Q: The target is the flagellar protein FliT from Stenotrophomonas, with the sequence MDVSASIQALAQSLEGLRTAVHSGSHDEAERLVESYDRDVRGLFAHPISPISIQEITRLLALQHAVMDEMCELRDTAARHLNAGRTSLRAAHAYRKAESLA
The starting design is a minibinder of 71 residues: MEEEVEELKERVKEVERKITDPEERTFFRLITYLMMIWVDVFAEAVSEDGDEELEEILEEHMEEFEEYLED

This is the structural model for those sequences.
Amino acid sequence: MDVSASIQALAQSLEGLRTAVHSGSHDEAERLVESYDRDVRGLFAHPISPISIQEITRLLALQHAVMDEMCELRDTAARHLNAGRTSLRAAHAYRKAESLA
Amino acid sequence: MEEEVEELKERVKEVERKITDPEERTFFRLITYLMMIWVDVFAEAVSEDGDEELEEILEEHMEEFEEYLED
Repeated sequence: MDVSASIQALAQSLEGLRTAVHSGSHDEAERLVESYDRDVRGLFAHPISPISIQEITRLLALQHAVMDEMCELRDTAARHLNAGRTSLRAAHAYRKAESLA
Repeated sequence: MEEEVEELKERVKEVERKITDPEERTFFRLITYLMMIWVDVFAEAVSEDGDEELEEILEEHMEEFEEYLED
């Protein structure tokens, strides 16, 4: 089993998801998340999983970037939920940095 | 941790039911789906191996998830 190839496939799925949500292709986004789910679970299903903490952290950082973009789209869909939509992104990034300290 | 994961899953369903706008609900489902995948995978891996670094990542991830649900 080649962990490097599996991680590249996961990263490609996350890039595809980013494109789908920005183009408004919600059905495609759901398909990509379901495929991502299957691939992640497959990576951990092996009795001996060789994936390193560094590789996991890198994947999570990539996923967080995509999630931030989706949060912006959600705020835009809600229109004027707050006076500005910057507080959610700033709080998320700030709390992440603070918890690592 | 296993109990916290199940509480988190129930909390997600409760929040989802309160969202009336279909587009907001769609993004909420996608975001929480992405976060839940790793919760499930990490919780299982930690319970089998007890890796301290992985447990730390899971705890941080769960905290971020809970903060998302409160907003």
Where do they meet?

A: Binder helix 2 lies along the target's helices, with helix 3 alongside. The site has a greasy middle, including target V33, Y36, V40, F44, L60, M67 and M70, bordered by polar D37, R41, H64 and R74. Every structure and binding effect described here is computed rather than measured.

Q: All edits are to the binder, and the baseline is the best design so far. What do F27I and E67Q do?

A: Predicted affinity is essentially unchanged, so the baseline stays. In helix 2, I27 trades the ring's contact with target V21 for M70, keeping L73 and R74. In helix 3, Q67 gives up a salt bridge to target R95, which seems dispensable.

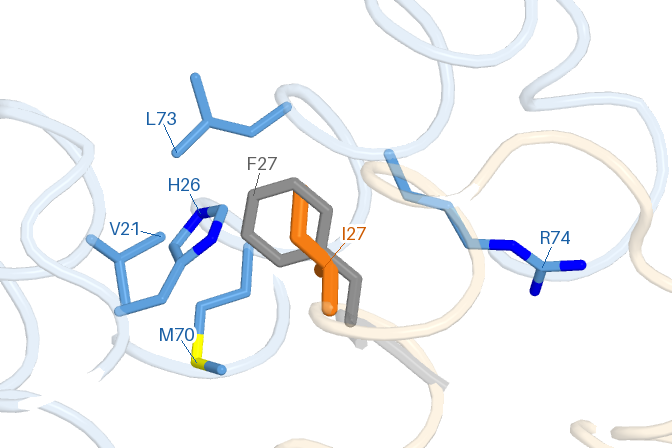
F27I beside target V21, M70, L73 and R74, with the old side chain gray, the new one orange and the target blue. These views use one predicted model apiece and draw its polar contacts as dashes; the description keeps to bonds found in a majority of the models.

Q: What about F28E with I37R, both in helix 2?

A: The modelled interface deteriorates sharply, and the mutant cannot be placed reliably. Binder F28 only grazes target R74, but I37 rests against target Y36, D37 and V40. A charge there may be hard to bury, though either edit could be responsible.

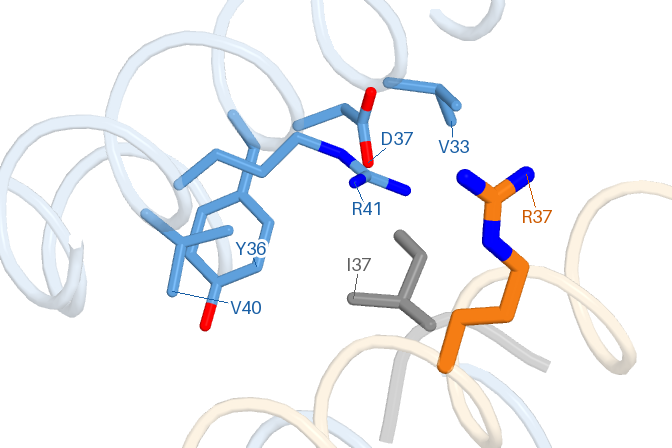
I37R with target Y36, D37 and V40.

Q: And E24I with E64L?

A: Predicted affinity rises, making this the baseline. Early in helix 2, I24 keeps target R74 and A78 and adds A77, a small nonpolar patch that plausibly suits isoleucine. In helix 3, L64 swaps a hydrogen bond to target H64 for simple contact. The edits' shares are not separated.

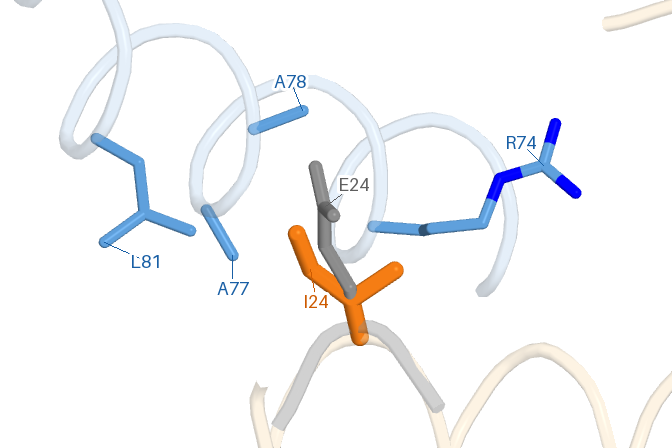
E24I with target R74, A77, A78 and L81.

Q: How does F27I fare with W38L?

A: The pair is predicted to weaken binding greatly. In helix 2, binder W38 hydrogen-bonds to target Y36 and Q63 and nestles among V40, F44, L59 and L60; leucine reaches only Q63. I27 loses target L73, but F27I appeared in a neutral mutant, so the missing tryptophan is the likelier cause.

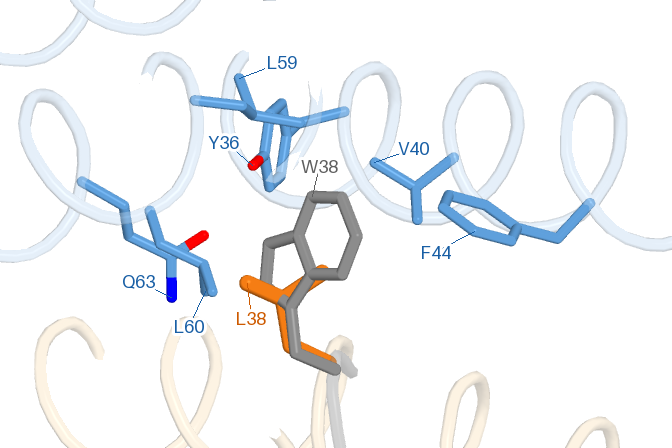
W38L with target Y36, V40, F44, L59, L60 and Q63.

Q: What happens with I37K and I57V?

A: Predicted affinity falls steeply, and the binder docks differently. K37 leaves target Y36, D37 and V40 and merely brushes R41, while V57 in helix 3 loses target I53. As with arginine, a positive charge at 37 seems a poor substitute for nonpolar contact, despite the nearby target aspartate.

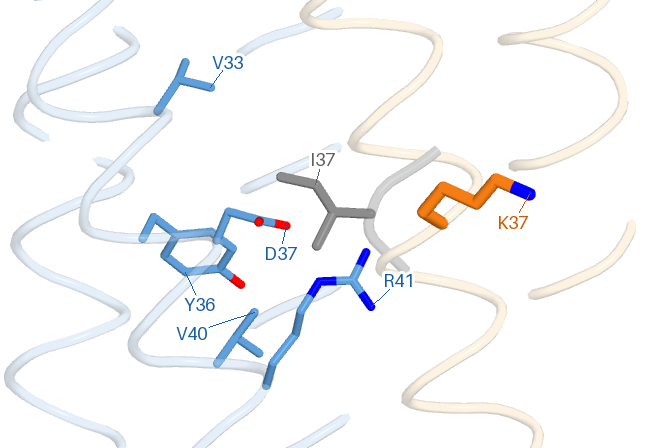
I37K with target Y36, D37, V40 and R41.

Q: What follows from I31L and V41W, in helix 2?

A: The modelled interface deteriorates badly. L31 keeps target M70 and C71 and adds M67. W41 retains target F44 but exchanges V40 and R41 for I56. The large ring may not fit where valine sits, though the leucine could contribute too.

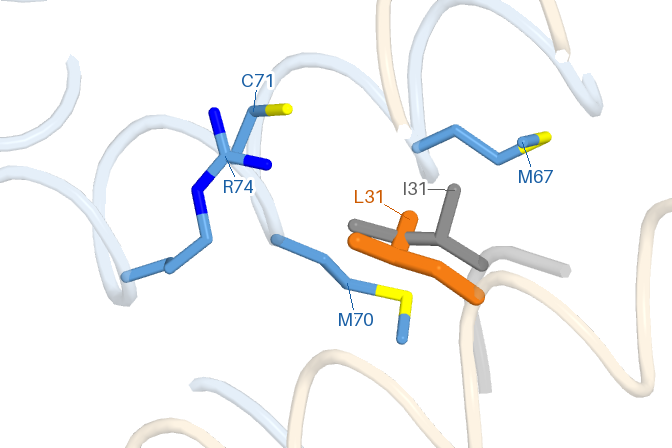
I31L with target M67, M70 and C71.

Q: And L34K with V41I?

A: Predicted affinity decreases greatly, and the binder shifts. Midway along helix 2, L34 sits among target L17, V33, Y36, Q63 and M67. Lysine keeps V33 but turns to a salt bridge with target D37, which probably cannot repay the lost burial. I41 retains only target F44.

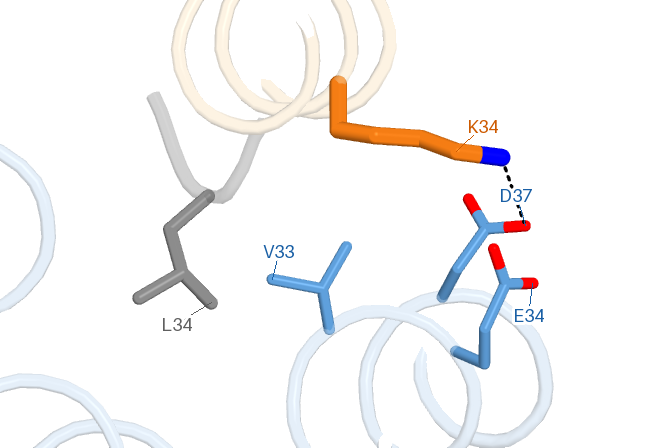
L34K with target V33, E34 and D37, the old binder laid onto the new pose.

Q: What do I24M and L34V do?

A: They are predicted to weaken binding. M24 keeps the isoleucine's contacts and adds target L81. The shorter V34, however, loses target L17 and Y36 and the backbone hydrogen bond to Q63, suggesting an underfilled pocket.

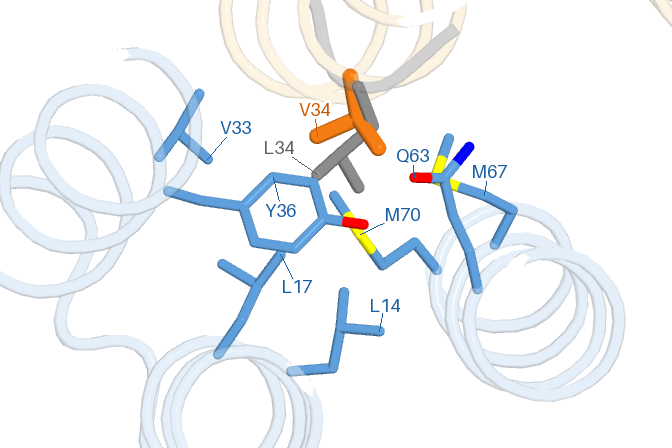
L34V with target L17, V33, Y36, Q63 and M67.

Q: How about R11L, I24E, F27I and G50S?

A: Predicted affinity falls. Binder positions 11, in helix 1, and 50, in a loop, make no lasting target contact before or after. E24 loses target A77 and A78, and I27 loses L73. This fits a preference for isoleucine at 24 without isolating it.

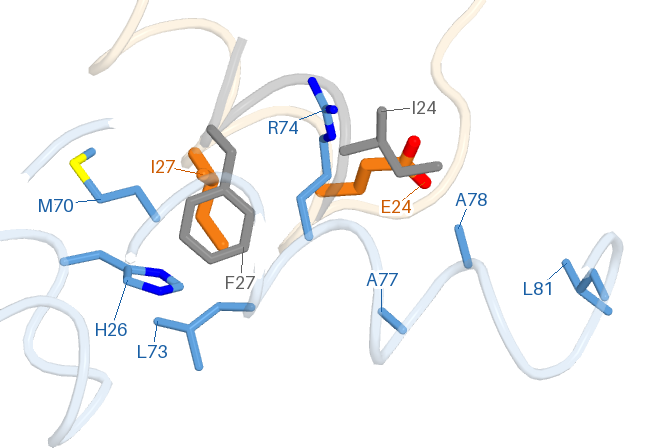
F27I and I24E with target M70, L73, R74, A77 and A78.

Q: What comes of I31G and I57L?

A: The modelled interface deteriorates. Glycine removes the side chain lying against target M70 and C71, and may also loosen helix 2. L57 gives up target I53 for glancing contacts with I56, T57 and L60. Either loss could matter.

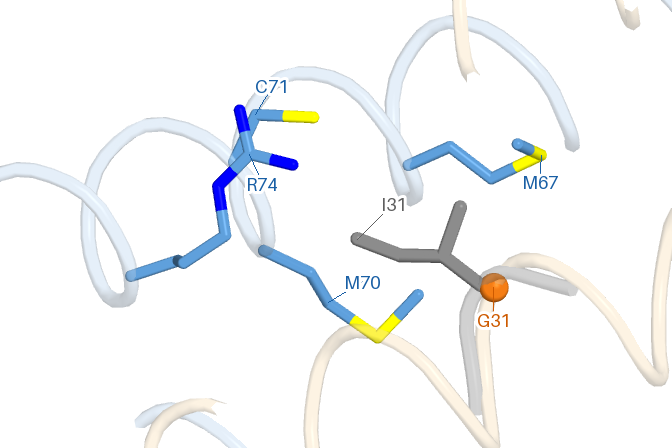
I31G with target M67, M70 and C71.

Q: And E16D, T26I, F27Y and D71Q?

A: Predicted affinity increases, and all four edits enter the baseline. Y27 stays against target L73 and R74 but loses M70, while I26 offers target H26 a greasier neighbour. At the binder's tip, Q71 now hydrogen-bonds to target R74, as does binder Y68. D16 stays clear of the target. The new bonds may help, but no edit can take sole credit.

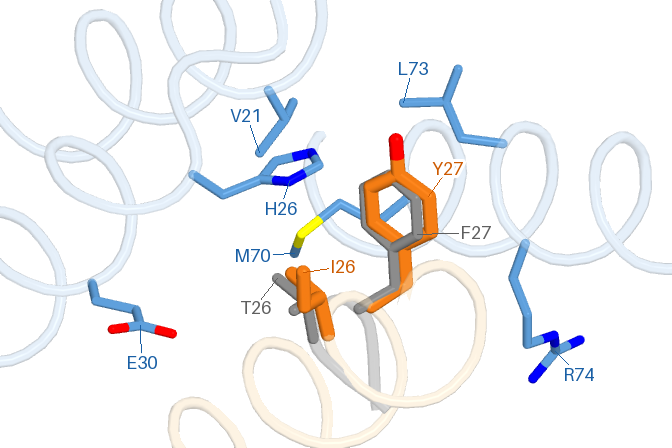
F27Y and T26I with target H26, M70, L73 and R74.

Q: What about E23D, L34K, L54M and Y68V?

A: The modelled interface deteriorates severely, leaving no trustworthy placement. In the baseline, binder E23 touches target A77, L54 touches I53, and Y68 touches C71 and hydrogen-bonds to R74. Any of these could matter, but lysine replacing the buried L34 is again a natural suspect.

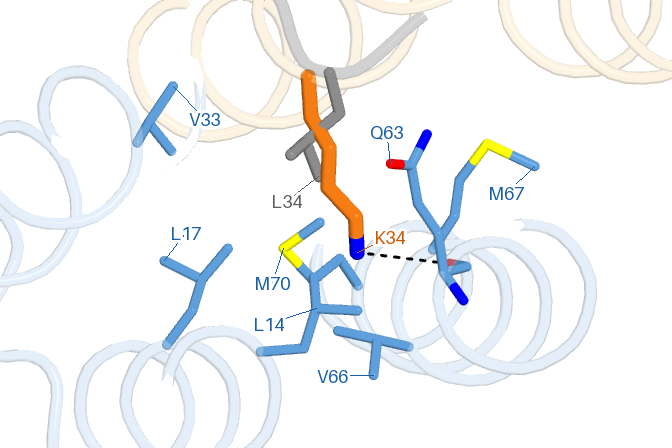
L34K with target L17, V33, Q63 and M67.

Q: How do E23D, Y33W, W38S and E53D fare?

A: Predicted affinity falls a long way. S38 hydrogen-bonds to target Q63 but loses Y36, V40, F44 and L60. Binder W33 preserves the tyrosine's contacts with target V33, E34 and D37. The shorter D23 loses target A77, and D53 hardly reaches target I53. Losing the ring at 38 probably costs most.

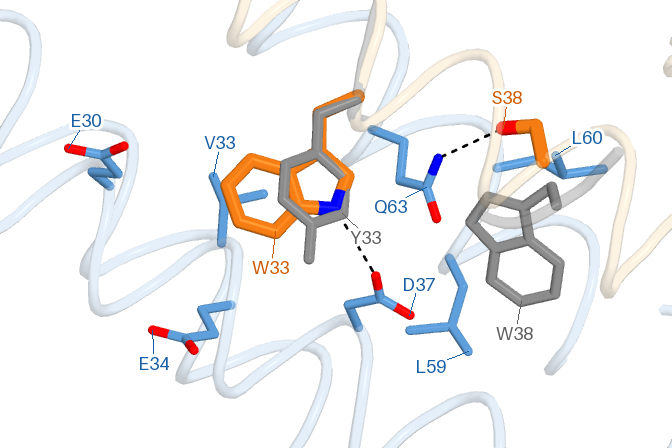
W38S and Y33W with target V33, E34, D37, L60 and Q63.

Q: What do M35R and E53H do?

A: This mutant is predicted to weaken binding. R35 in helix 2 still meets target M67, and H53 in helix 3 still meets target I53, although binder I57 loses that residue. The contacts do not clearly explain the result.

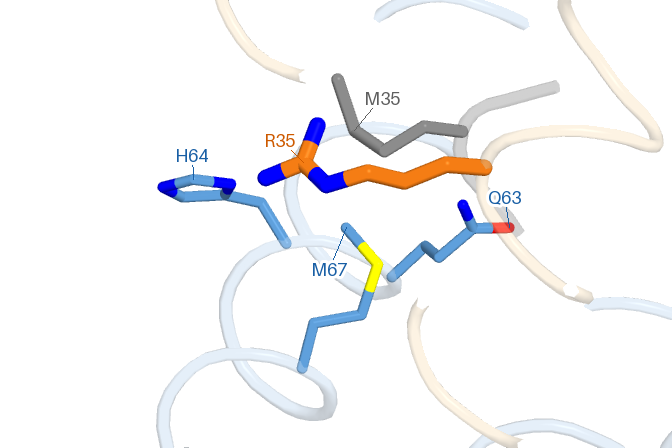
M35R with target Q63, H64 and M67.

Q: And E60Q with L64E, in helix 3?

A: The modelled interface improves, and both edits join the baseline. L64 only skims target H64, whereas the restored glutamate lies against it and hydrogen-bonds to it. Binder M35 and Y68 also engage that histidine, with Y68 giving up its bond to target R74. Q60 makes no lasting contact, so the polar network is the likelier reason. This also suggests that I24 drove the earlier gain.

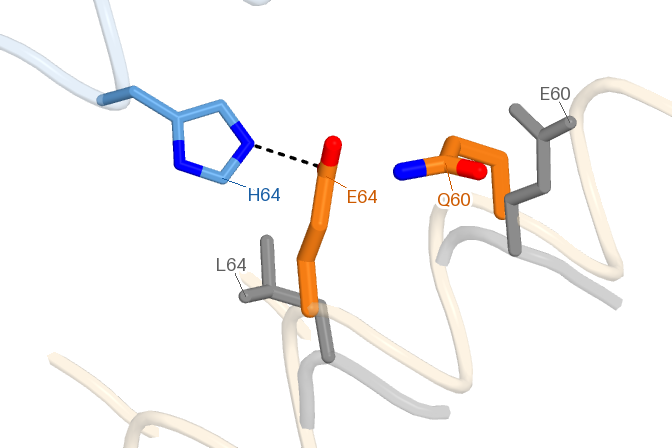
L64E and E60Q with target H64.

Q: What happens with L34M and M35Y?

A: Predicted affinity decreases sharply. M34 keeps all the leucine's contacts. Y35 keeps target M67 but loses H64, and binder E64 and Y68 lose contacts with that histidine too. The ring may disrupt this network, though a poorer fit at 34 remains possible.

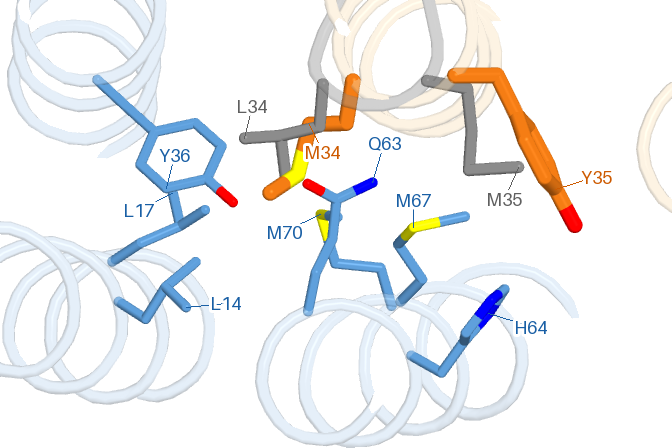
L34M and M35Y with target L17, Y36, Q63, H64 and M67.

Q: Which design comes out best?

A: The one completed by E60Q and L64E, with predicted affinity far above the start. It carries E16D, E24I, T26I, F27Y, E60Q and D71Q, with position 64 back at glutamate: MEEEVEELKERVKEVDRKITDPEIRIYFRLITYLMMIWVDVFAEAVSEDGDEELEEILEQHMEEFEEYLEQ

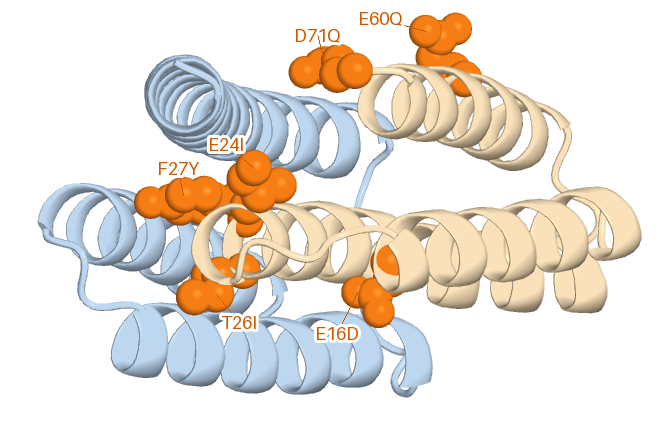
The whole final complex, with the target pale blue, the binder pale orange and side chains that differ from the start as orange spheres.

Q: So what does this target want from a binder?

A: The predictions favor a closely fitted nonpolar face on helix 2, though edits always come in groups, so individual preferences are inferences. Binder L34 fills the pocket by target L17, Y36 and M67, and W38 supplies both a large ring near target F44 and L60 and hydrogen bonds to Y36 and Q63. Around them, the models favor isoleucine at binder 31 and 37, methionine at 35 and a compact valine at 41.

Toward the edges, they favor binder I24 on target A77 and A78, I26 and Y27 by target H26, and I57 on target I53. Polar partners seem to suit the polar rim: binder E64 and Y68 for target H64, and Q71 for target R74.

They disfavor positive charges at binder 34, 35 and 37, smaller side chains at 31, 34 and 38, and bulky rings at 35 and 41. A hydrogen bond or salt bridge appears to be a poor replacement for a well-filled pocket.